# Shaping a nanobody against acyl carrier protein

The nanobody covers a largely helical surface of Rhodovibrio acyl carrier protein, where hydrophobic side chains lie beside acidic ones. All structures and outcomes here are computed, and no effect on binding has been checked by experiment.

Target sequence: MTTFEQVREVLASTLQLGDSVKTFTPETGLLDEIPEFDSMAVVNVVAGLEEHFDIVIDDEELTAEHFATLGSLTVFVDDKLTANAA

Starting nanobody: QVQLVESGGGSVQAGGSLRLSCAASGSTISDYAMAWFRQAPGKGREGVAVIDSDASYADAVKGRFTISQDNAKNTLYLQMNSLKPEDTAMYYCAAKRKNPNNPFVPFGPRNAYWGQGTQVTVSS

Modelled complex:
């Protein structure tokens, strides 16, 4: 599975979105776009990403821009995976 | 350097109430965003409630659970009412240093301070 598909699955499981995530694209808005993506959603999505990808995410690494769309979140995860592989 | 110790867990019948406590030492909890997480058997750890400036709750517990803190006692609380069997889990207290330059307060299992947990069991 691609990073995009894996991030989408983490969102589906943590936000309980089910099969509706299959319509999501990199342009799909998250933070401030859908009501399911509130402050608690950020907490749970970060925990899910760390568990799924076996990475550590510090608070100074995250910005609202990373959660703007599914695409921007995917790029953040890709960057973390590349940095951790080094 | 904050140490967190949870207490107040136990067994209760559905519809009952419990109040969890998380005593903090080593630092003042007012400098931290504080949260409760839970982990049911066979599931990942999930956020239940967070308090930073305001309280925020998972949908499954809204209207039933209340997070609060007493800065004089350096203690975080979770009041759990109308408990359901699905609330059965190990409950963990977590602390993450506030960052006023970033409005997010992420709690990852590996980048926050965590207690050892207290078990809550709800019988039908």

Numbering runs sequentially along each chain, without an antibody scheme. Initially, the binder's CDR3 loop supplies most contacts, while CDR2 and the framework meet target Met40, Val43 and Asn44. Each variant changes binder residues in the reference, the best design so far, and is compared with it.

## 1. Lys96→Arg + Phe104→Pro

Problem: What do arginine and proline do at these CDR3 positions?

Solution: They are predicted to impair binding. Lys96 rests against target Asp59, and Phe104 fills a patch formed by target Leu31, Val42, Thr63, Ala64 and Phe67. Proline probably covers this mostly hydrophobic patch poorly, but the variant has no reliable pose and neither change is isolated.

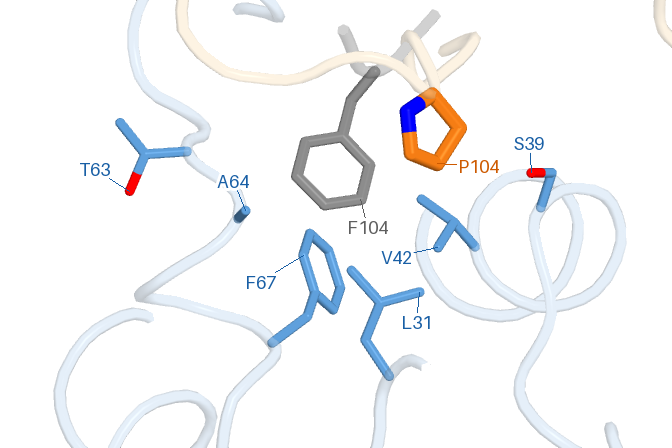
Phe104→Pro, with the old side chain gray, the new one orange, and target residues including Leu31, Val42 and Phe67 blue. Dashes in these pictures mark polar contacts in a single prediction; some don't hold up in repeat predictions, and the text doesn't count them.

## 2. Val50→Leu + Arg110→Phe

Problem: How does added hydrophobic bulk in CDR2 and CDR3 fare?

Solution: The variant is about level by the score, so the reference stays. Val50 touches target Met40, while Arg110 lies against target Val56 and forms a salt bridge with target Asp54. Phenylalanine cannot keep that bridge, and the new contacts are uncertain.

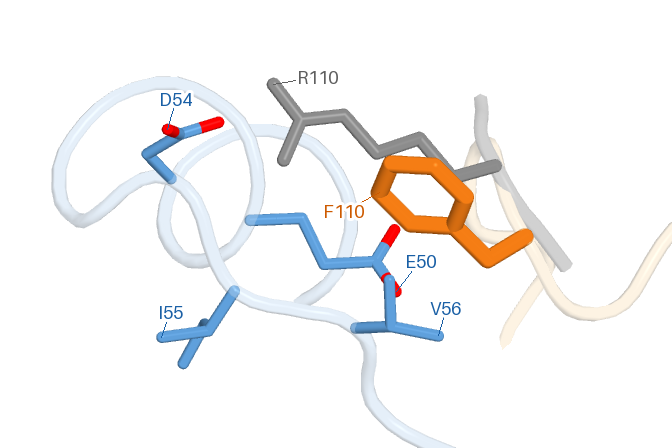
Arg110→Phe, laid onto the reference pose, with target Glu50, Asp54 and Val56.

## 3. Pro106→Leu

Problem: Does it matter if this CDR3 proline becomes leucine?

Solution: Predicted binding hardly moves, and proline stays. It sits against target Val46, Asp59 and Leu62. Leucine cannot be placed reliably, but the result suggests that the rigid ring is dispensable.

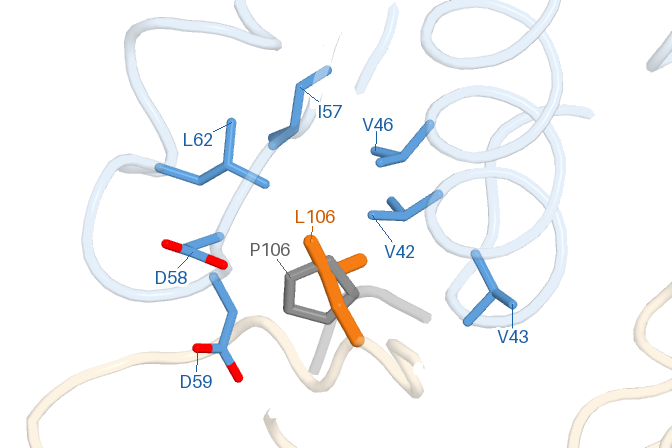
Pro106→Leu with target Val46, Asp59 and Leu62.

## 4. Asn102→Asp + Arg110→Lys

Problem: What follows from adding an acid to CDR3 and exchanging one base for another?

Solution: The modelled interaction gets weaker, with no dependable pose. Asn102 hydrogen-bonds to the backbone of target Asp59 and Leu62. Aspartate lacks its amide donor and may be repelled by nearby acids, though lysine could also disturb the bridge to target Asp54.

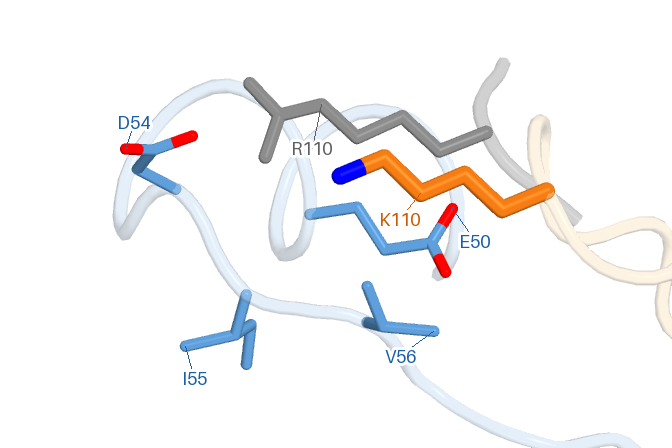
Arg110→Lys with target Glu50, Asp54 and Val56.

## 5. Gly108→Pro + Arg110→Pro

Problem: How does CDR3 respond to two extra prolines?

Solution: This variant is expected to be a weaker binder. Gly108 only grazes target Glu50, whereas Arg110 pairs with target Asp54. Lost charge or a constrained backbone could be responsible, but the new arrangement is unresolved.

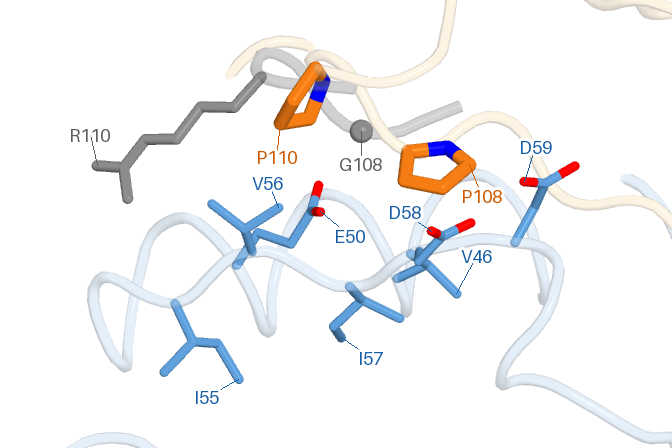
Gly108→Pro + Arg110→Pro with target Glu50, Val56 and Ile57.

## 6. Asn102→His + Arg110→Phe

Problem: What if rings replace two polar CDR3 side chains?

Solution: The pair is inferior by the score and yields no trustworthy pose. Arg110→Phe also appears in the neutral variant 2, so suspicion falls on histidine disrupting Asn102's bonds to the target backbone, although the change is not isolated.

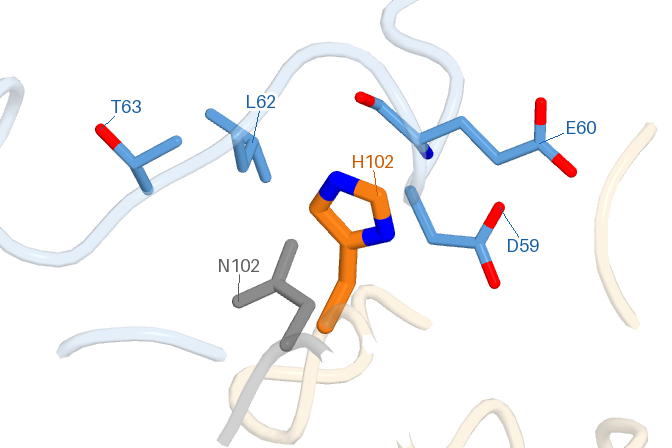
Asn102→His with target Asp59, Glu60 and Leu62.

## 7. Phe104→Leu + Pro106→Val

Problem: How do branched aliphatic side chains compare with these CDR3 rings?

Solution: The modelled interaction is about as strong, and the reference stands. The new contacts are unclear, but both replacements are nonpolar, which may suit target Phe67 near position 104 and target Val46 near position 106.

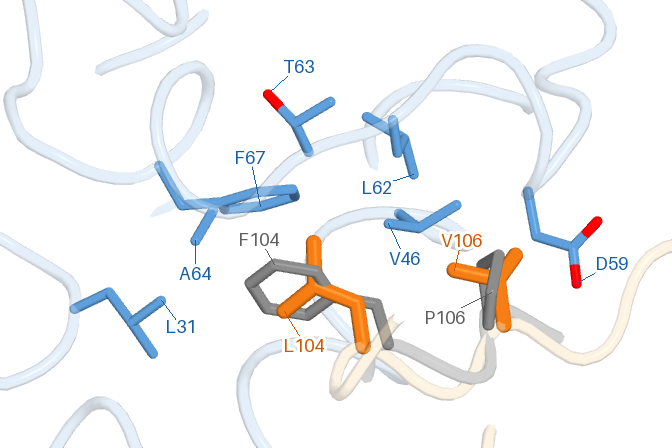
Phe104→Leu + Pro106→Val with target Val46, Leu62 and Phe67.

## 8. Asn102→Tyr + Phe104→Ala

Problem: What happens when position 102 grows and position 104 shrinks?

Solution: A weaker binder is expected. The changes remove both the amide that bonds to the target backbone and the ring covering the hydrophobic patch. Either loss could matter, and there is no reliable pose to consult.

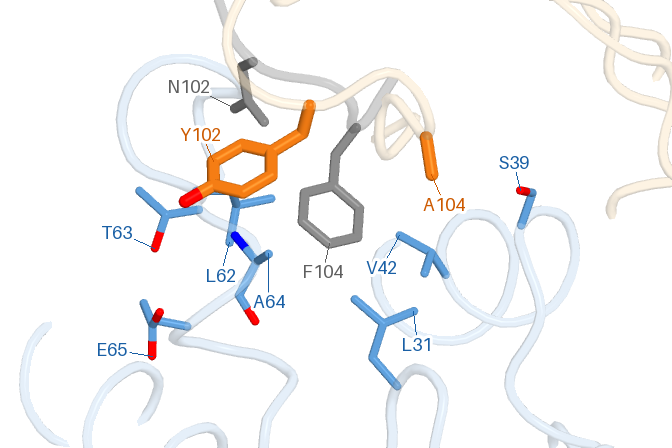
Asn102→Tyr + Phe104→Ala with target Val42, Leu62 and Thr63.

## 9. Lys96→Ala + Phe104→Arg

Problem: What comes of relocating a positive charge within CDR3?

Solution: The move is predicted to impair binding and leaves the pose uncertain. Alanine gives up lysine's reach toward target Asp59, while arginine probably suits the patch around target Val42 and Phe67 poorly.

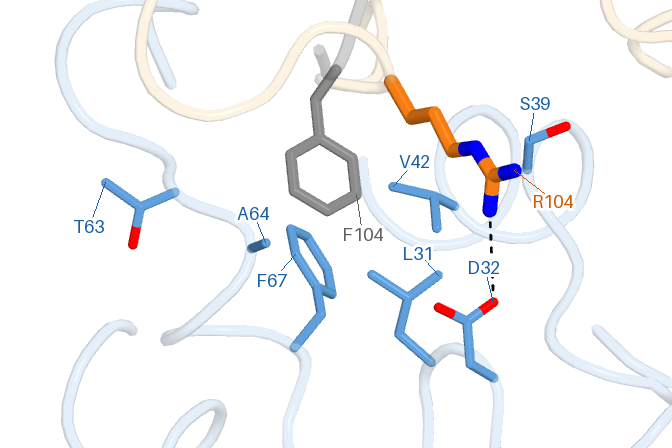
Phe104→Arg with target Leu31, Val42 and Phe67.

## 10. Tyr57→Phe

Problem: Does this CDR2 hydroxyl matter?

Solution: The designs are roughly tied by the score, so tyrosine stays. Both rings merely brush target Met40, suggesting that the hydroxyl contributes little.

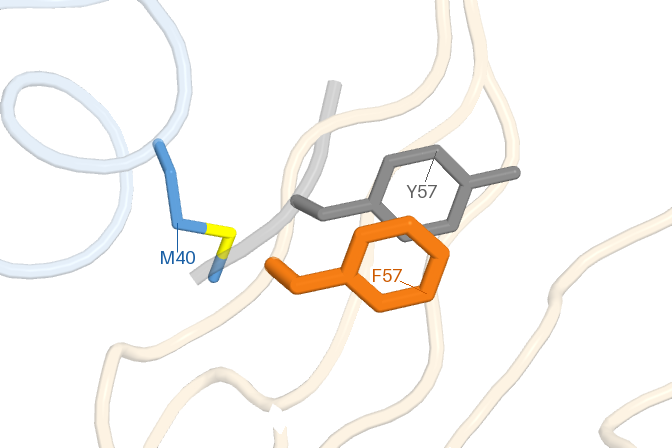
Tyr57→Phe with target Met40.

## 11. Phe104→Ser

Problem: What does a small polar residue do at position 104?

Solution: The modelled interaction gets weaker, this time through position 104 alone. Although the variant cannot be positioned with confidence, serine is presumably too small and polar to replace the ring against target Leu31, Val42 and Phe67.

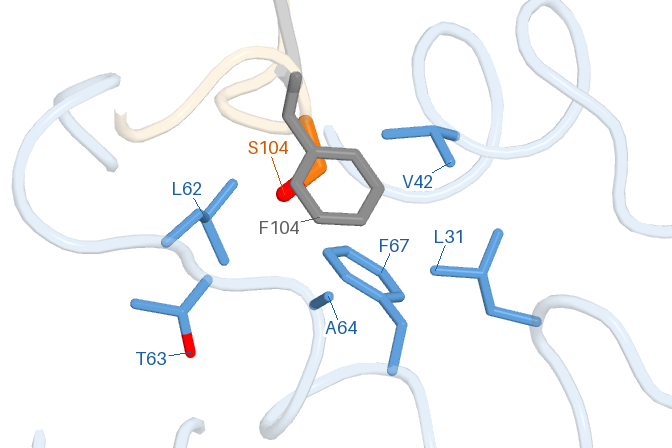
Phe104→Ser, laid onto the reference pose, with target Leu31, Val42 and Phe67.

## 12. Val50→Leu + Asp59→Lys

Problem: How does CDR2 fare with a longer hydrophobe and a reversed charge?

Solution: The pair is predicted to improve binding and becomes the reference. Position 50 shifts its contact from target Met40 to Ser39. Binder Asp59 has no stable partner, whereas Lys59 lies against target Gln16 and hydrogen-bonds to its backbone. Positive charge plausibly suits this acidic target, but neither change is tested alone.

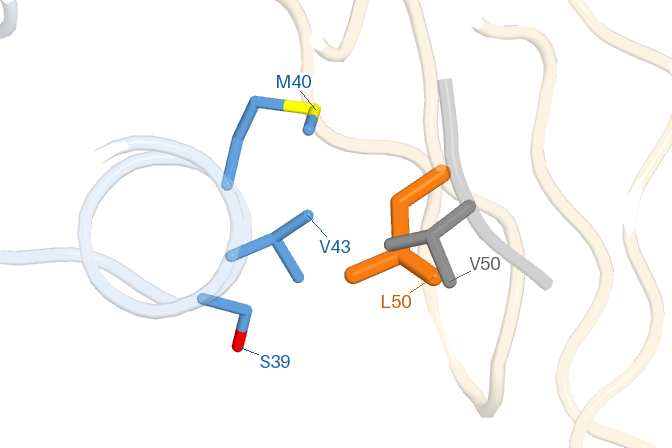
Val50→Leu with target Ser39, Met40 and Val43.

## 13. Pro106→Thr

Problem: What does threonine do in place of this CDR3 proline?

Solution: It is superior by the score and is carried forward. Thr106 keeps contact with target Val46 and Asp59 but gives up target Leu62, whose backbone bond to binder Asn102 also disappears. These losses do not explain the gain; threonine's hydroxyl and backbone NH may offer bonding options that proline lacks.

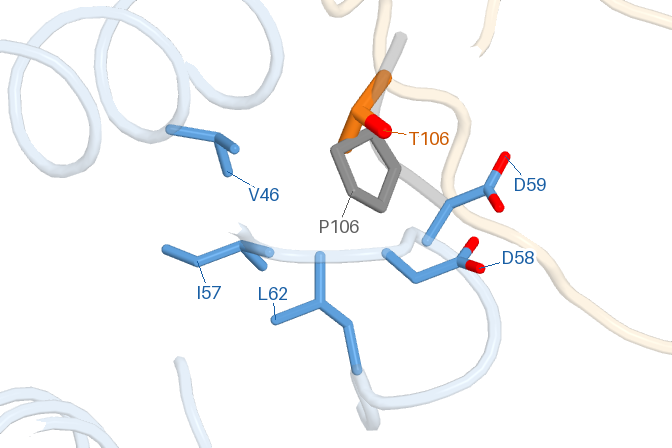
Pro106→Thr with target Val46, Asp59 and Leu62.

## 14. Phe104→Ile + Asn111→Leu

Problem: What if aliphatic side chains replace a ring and an amide in CDR3?

Solution: The modelled interaction gets stronger, and both changes are kept. Ile104 retains target Val42, Leu62, Thr63 and Phe67, releasing Ala64. Where Asn111 only skims target Ile57 and Asp58, Leu111 settles against Asp58. Binder Asn102 also regains its bond to target Leu62. A closer fit at either position could explain the gain.

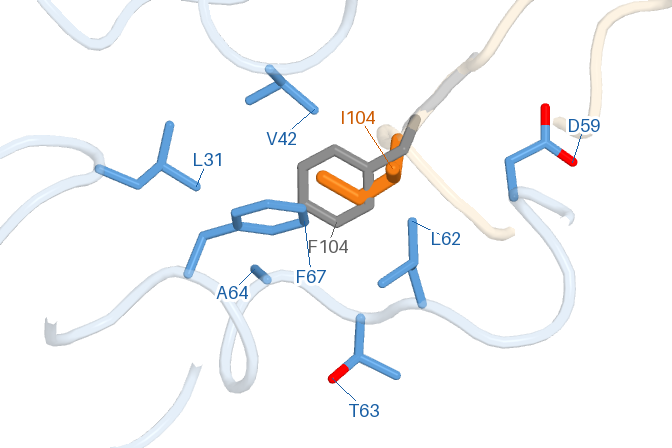
Phe104→Ile with target Val42, Leu62, Thr63 and Phe67.

## 15. Leu111→Ile

Problem: Does the branch point of this side chain matter?

Solution: Isoleucine is predicted to impair binding. Leucine's packing against target Asp58 dwindles to a glancing touch, suggesting that branching nearer the backbone fits less well.

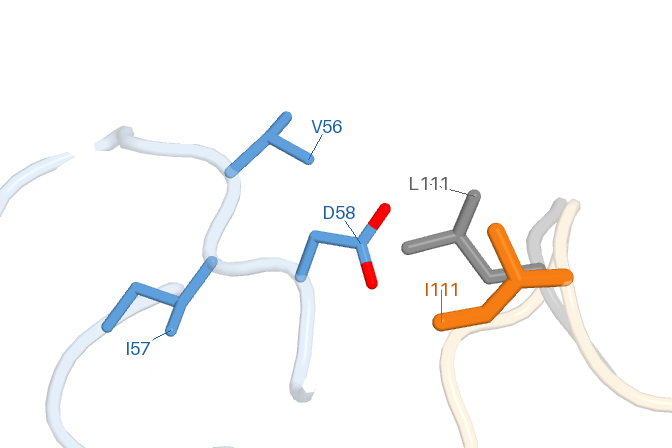
Leu111→Ile with target Val56, Ile57 and Asp58.

## 16. Asn102→Ser

Problem: How does a shorter polar side chain perform here?

Solution: The variant is expected to be a weaker binder. Serine keeps the hydrogen bond to the backbone of target Asp59 but loses the one to Leu62, probably for lack of reach. Binder Thr106 also loses its backbone bond to target Asp59.

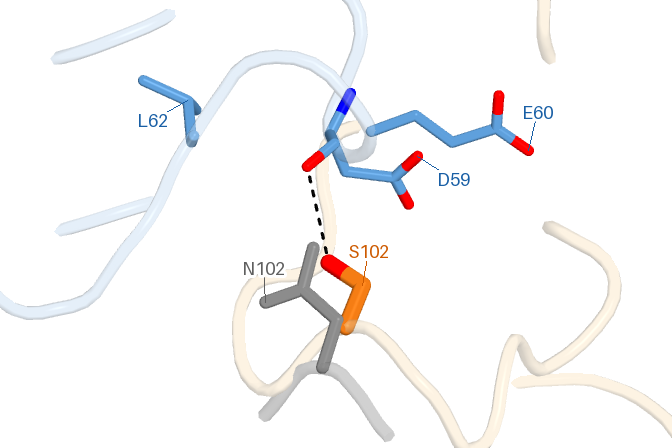
Asn102→Ser with target Asp59, Glu60 and Leu62.

## 17. Asp52→Asn

Problem: What is the effect of neutralizing this CDR2 acid?

Solution: A stronger binder is expected, and it becomes the reference. Neither side chain consistently touches the target, so contacts do not explain the result. Reduced long-range repulsion from the acidic target is one possibility.

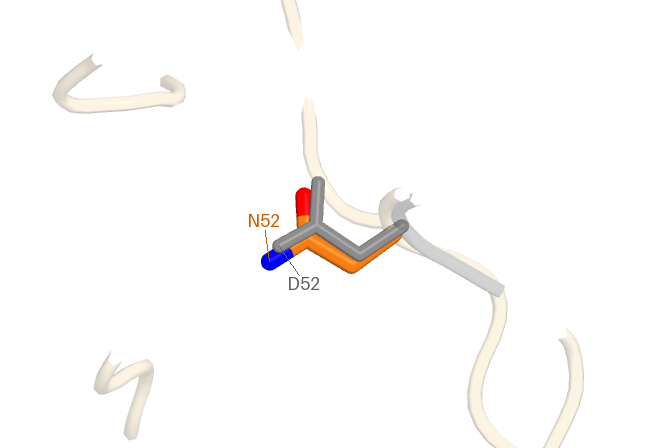
Asp52→Asn, with no target residue close enough to be drawn.

## 18. Leu50→Phe

Problem: What does an aromatic ring do at this CDR2 position?

Solution: It is inferior by the score. Phe50 keeps target Ser39 and Met40 and adds Val43. Binder Ser56 and Leu111 gain packing against target Met40 and Val56 respectively, and binder Thr106 bonds to the backbone of target Ile57. The added contacts do not explain the decline, though the ring may strain the fit.

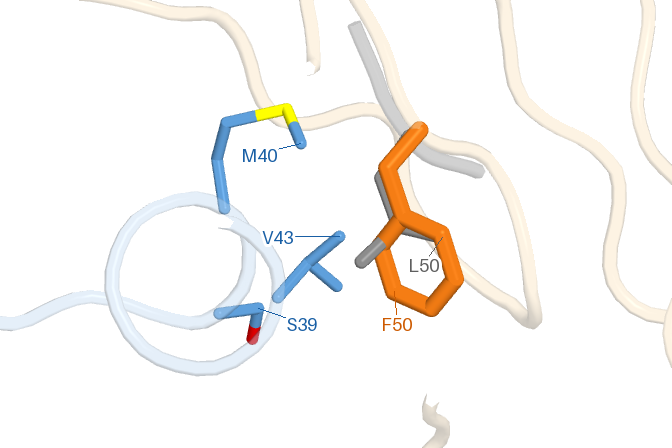
Leu50→Phe with target Ser39, Met40 and Val43.

## 19. Tyr57→Met + Lys59→Leu

Problem: What happens when two lightly engaged CDR2 residues become nonpolar?

Solution: The modelled interaction gets far weaker. Tyr57 grazes target Asp38 and Met40, and Lys59 now just brushes target Leu15 and Gln16; neither replacement holds a contact. Binder Lys62 loses its salt bridge to target Asp38, while binder Ser56 and Asn102 lose bonds to the backbone of target Met40 and Leu62 respectively. One or both original residues may help position the wider interface.

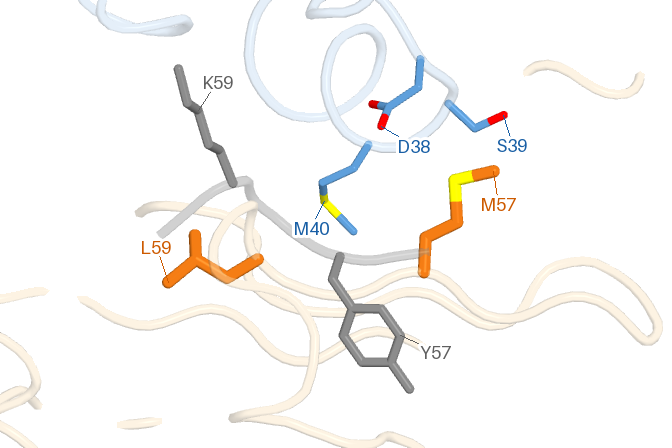
Tyr57→Met + Lys59→Leu, with the reference laid onto the new pose, beside target Asp38, Ser39 and Met40.

## What this target wants

The best design is variant 17: QVQLVESGGGSVQAGGSLRLSCAASGSTISDYAMAWFRQAPGKGREGVALINSDASYAKAVKGRFTISQDNAKNTLYLQMNSLKPEDTAMYYCAAKRKNPNNPIVTFGPRLAYWGQGTQVTVSS

It carries Val50→Leu + Asp52→Asn + Asp59→Lys + Phe104→Ile + Pro106→Thr + Asn111→Leu. It is far superior to the start by the score, and its interface is predicted with confidence.

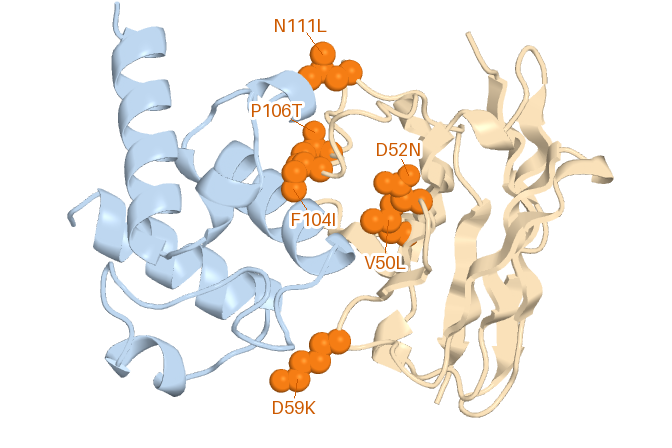
The final complex, with the target pale blue, the binder pale orange and side chains that differ from the start as orange spheres.

The predictions favor a sizeable hydrophobe at binder position 104, here isoleucine, against target Val42, Leu62 and Phe67. Binder Phe37 and Phe107 cover target Val43. Leucine is preferred to phenylalanine at position 50, beside target Ser39 and Met40, and to isoleucine at 111, beside target Asp58.

Around this packing, they favor polar partners and less negative charge in CDR2. Binder Asn102 bonds to the backbone of target Asp59 and Leu62, binder Thr106 to target Asp59, and binder Asn99 to target Glu60. Salt bridges join binder Lys96 to target Asp58 and Asp59, and binder Lys62 to target Asp38.

The predictions argue against small or polar residues at 104, replacing Asn102, placing prolines at both 108 and 110, or exchanging Tyr57 and Lys59 together for nonpolar residues.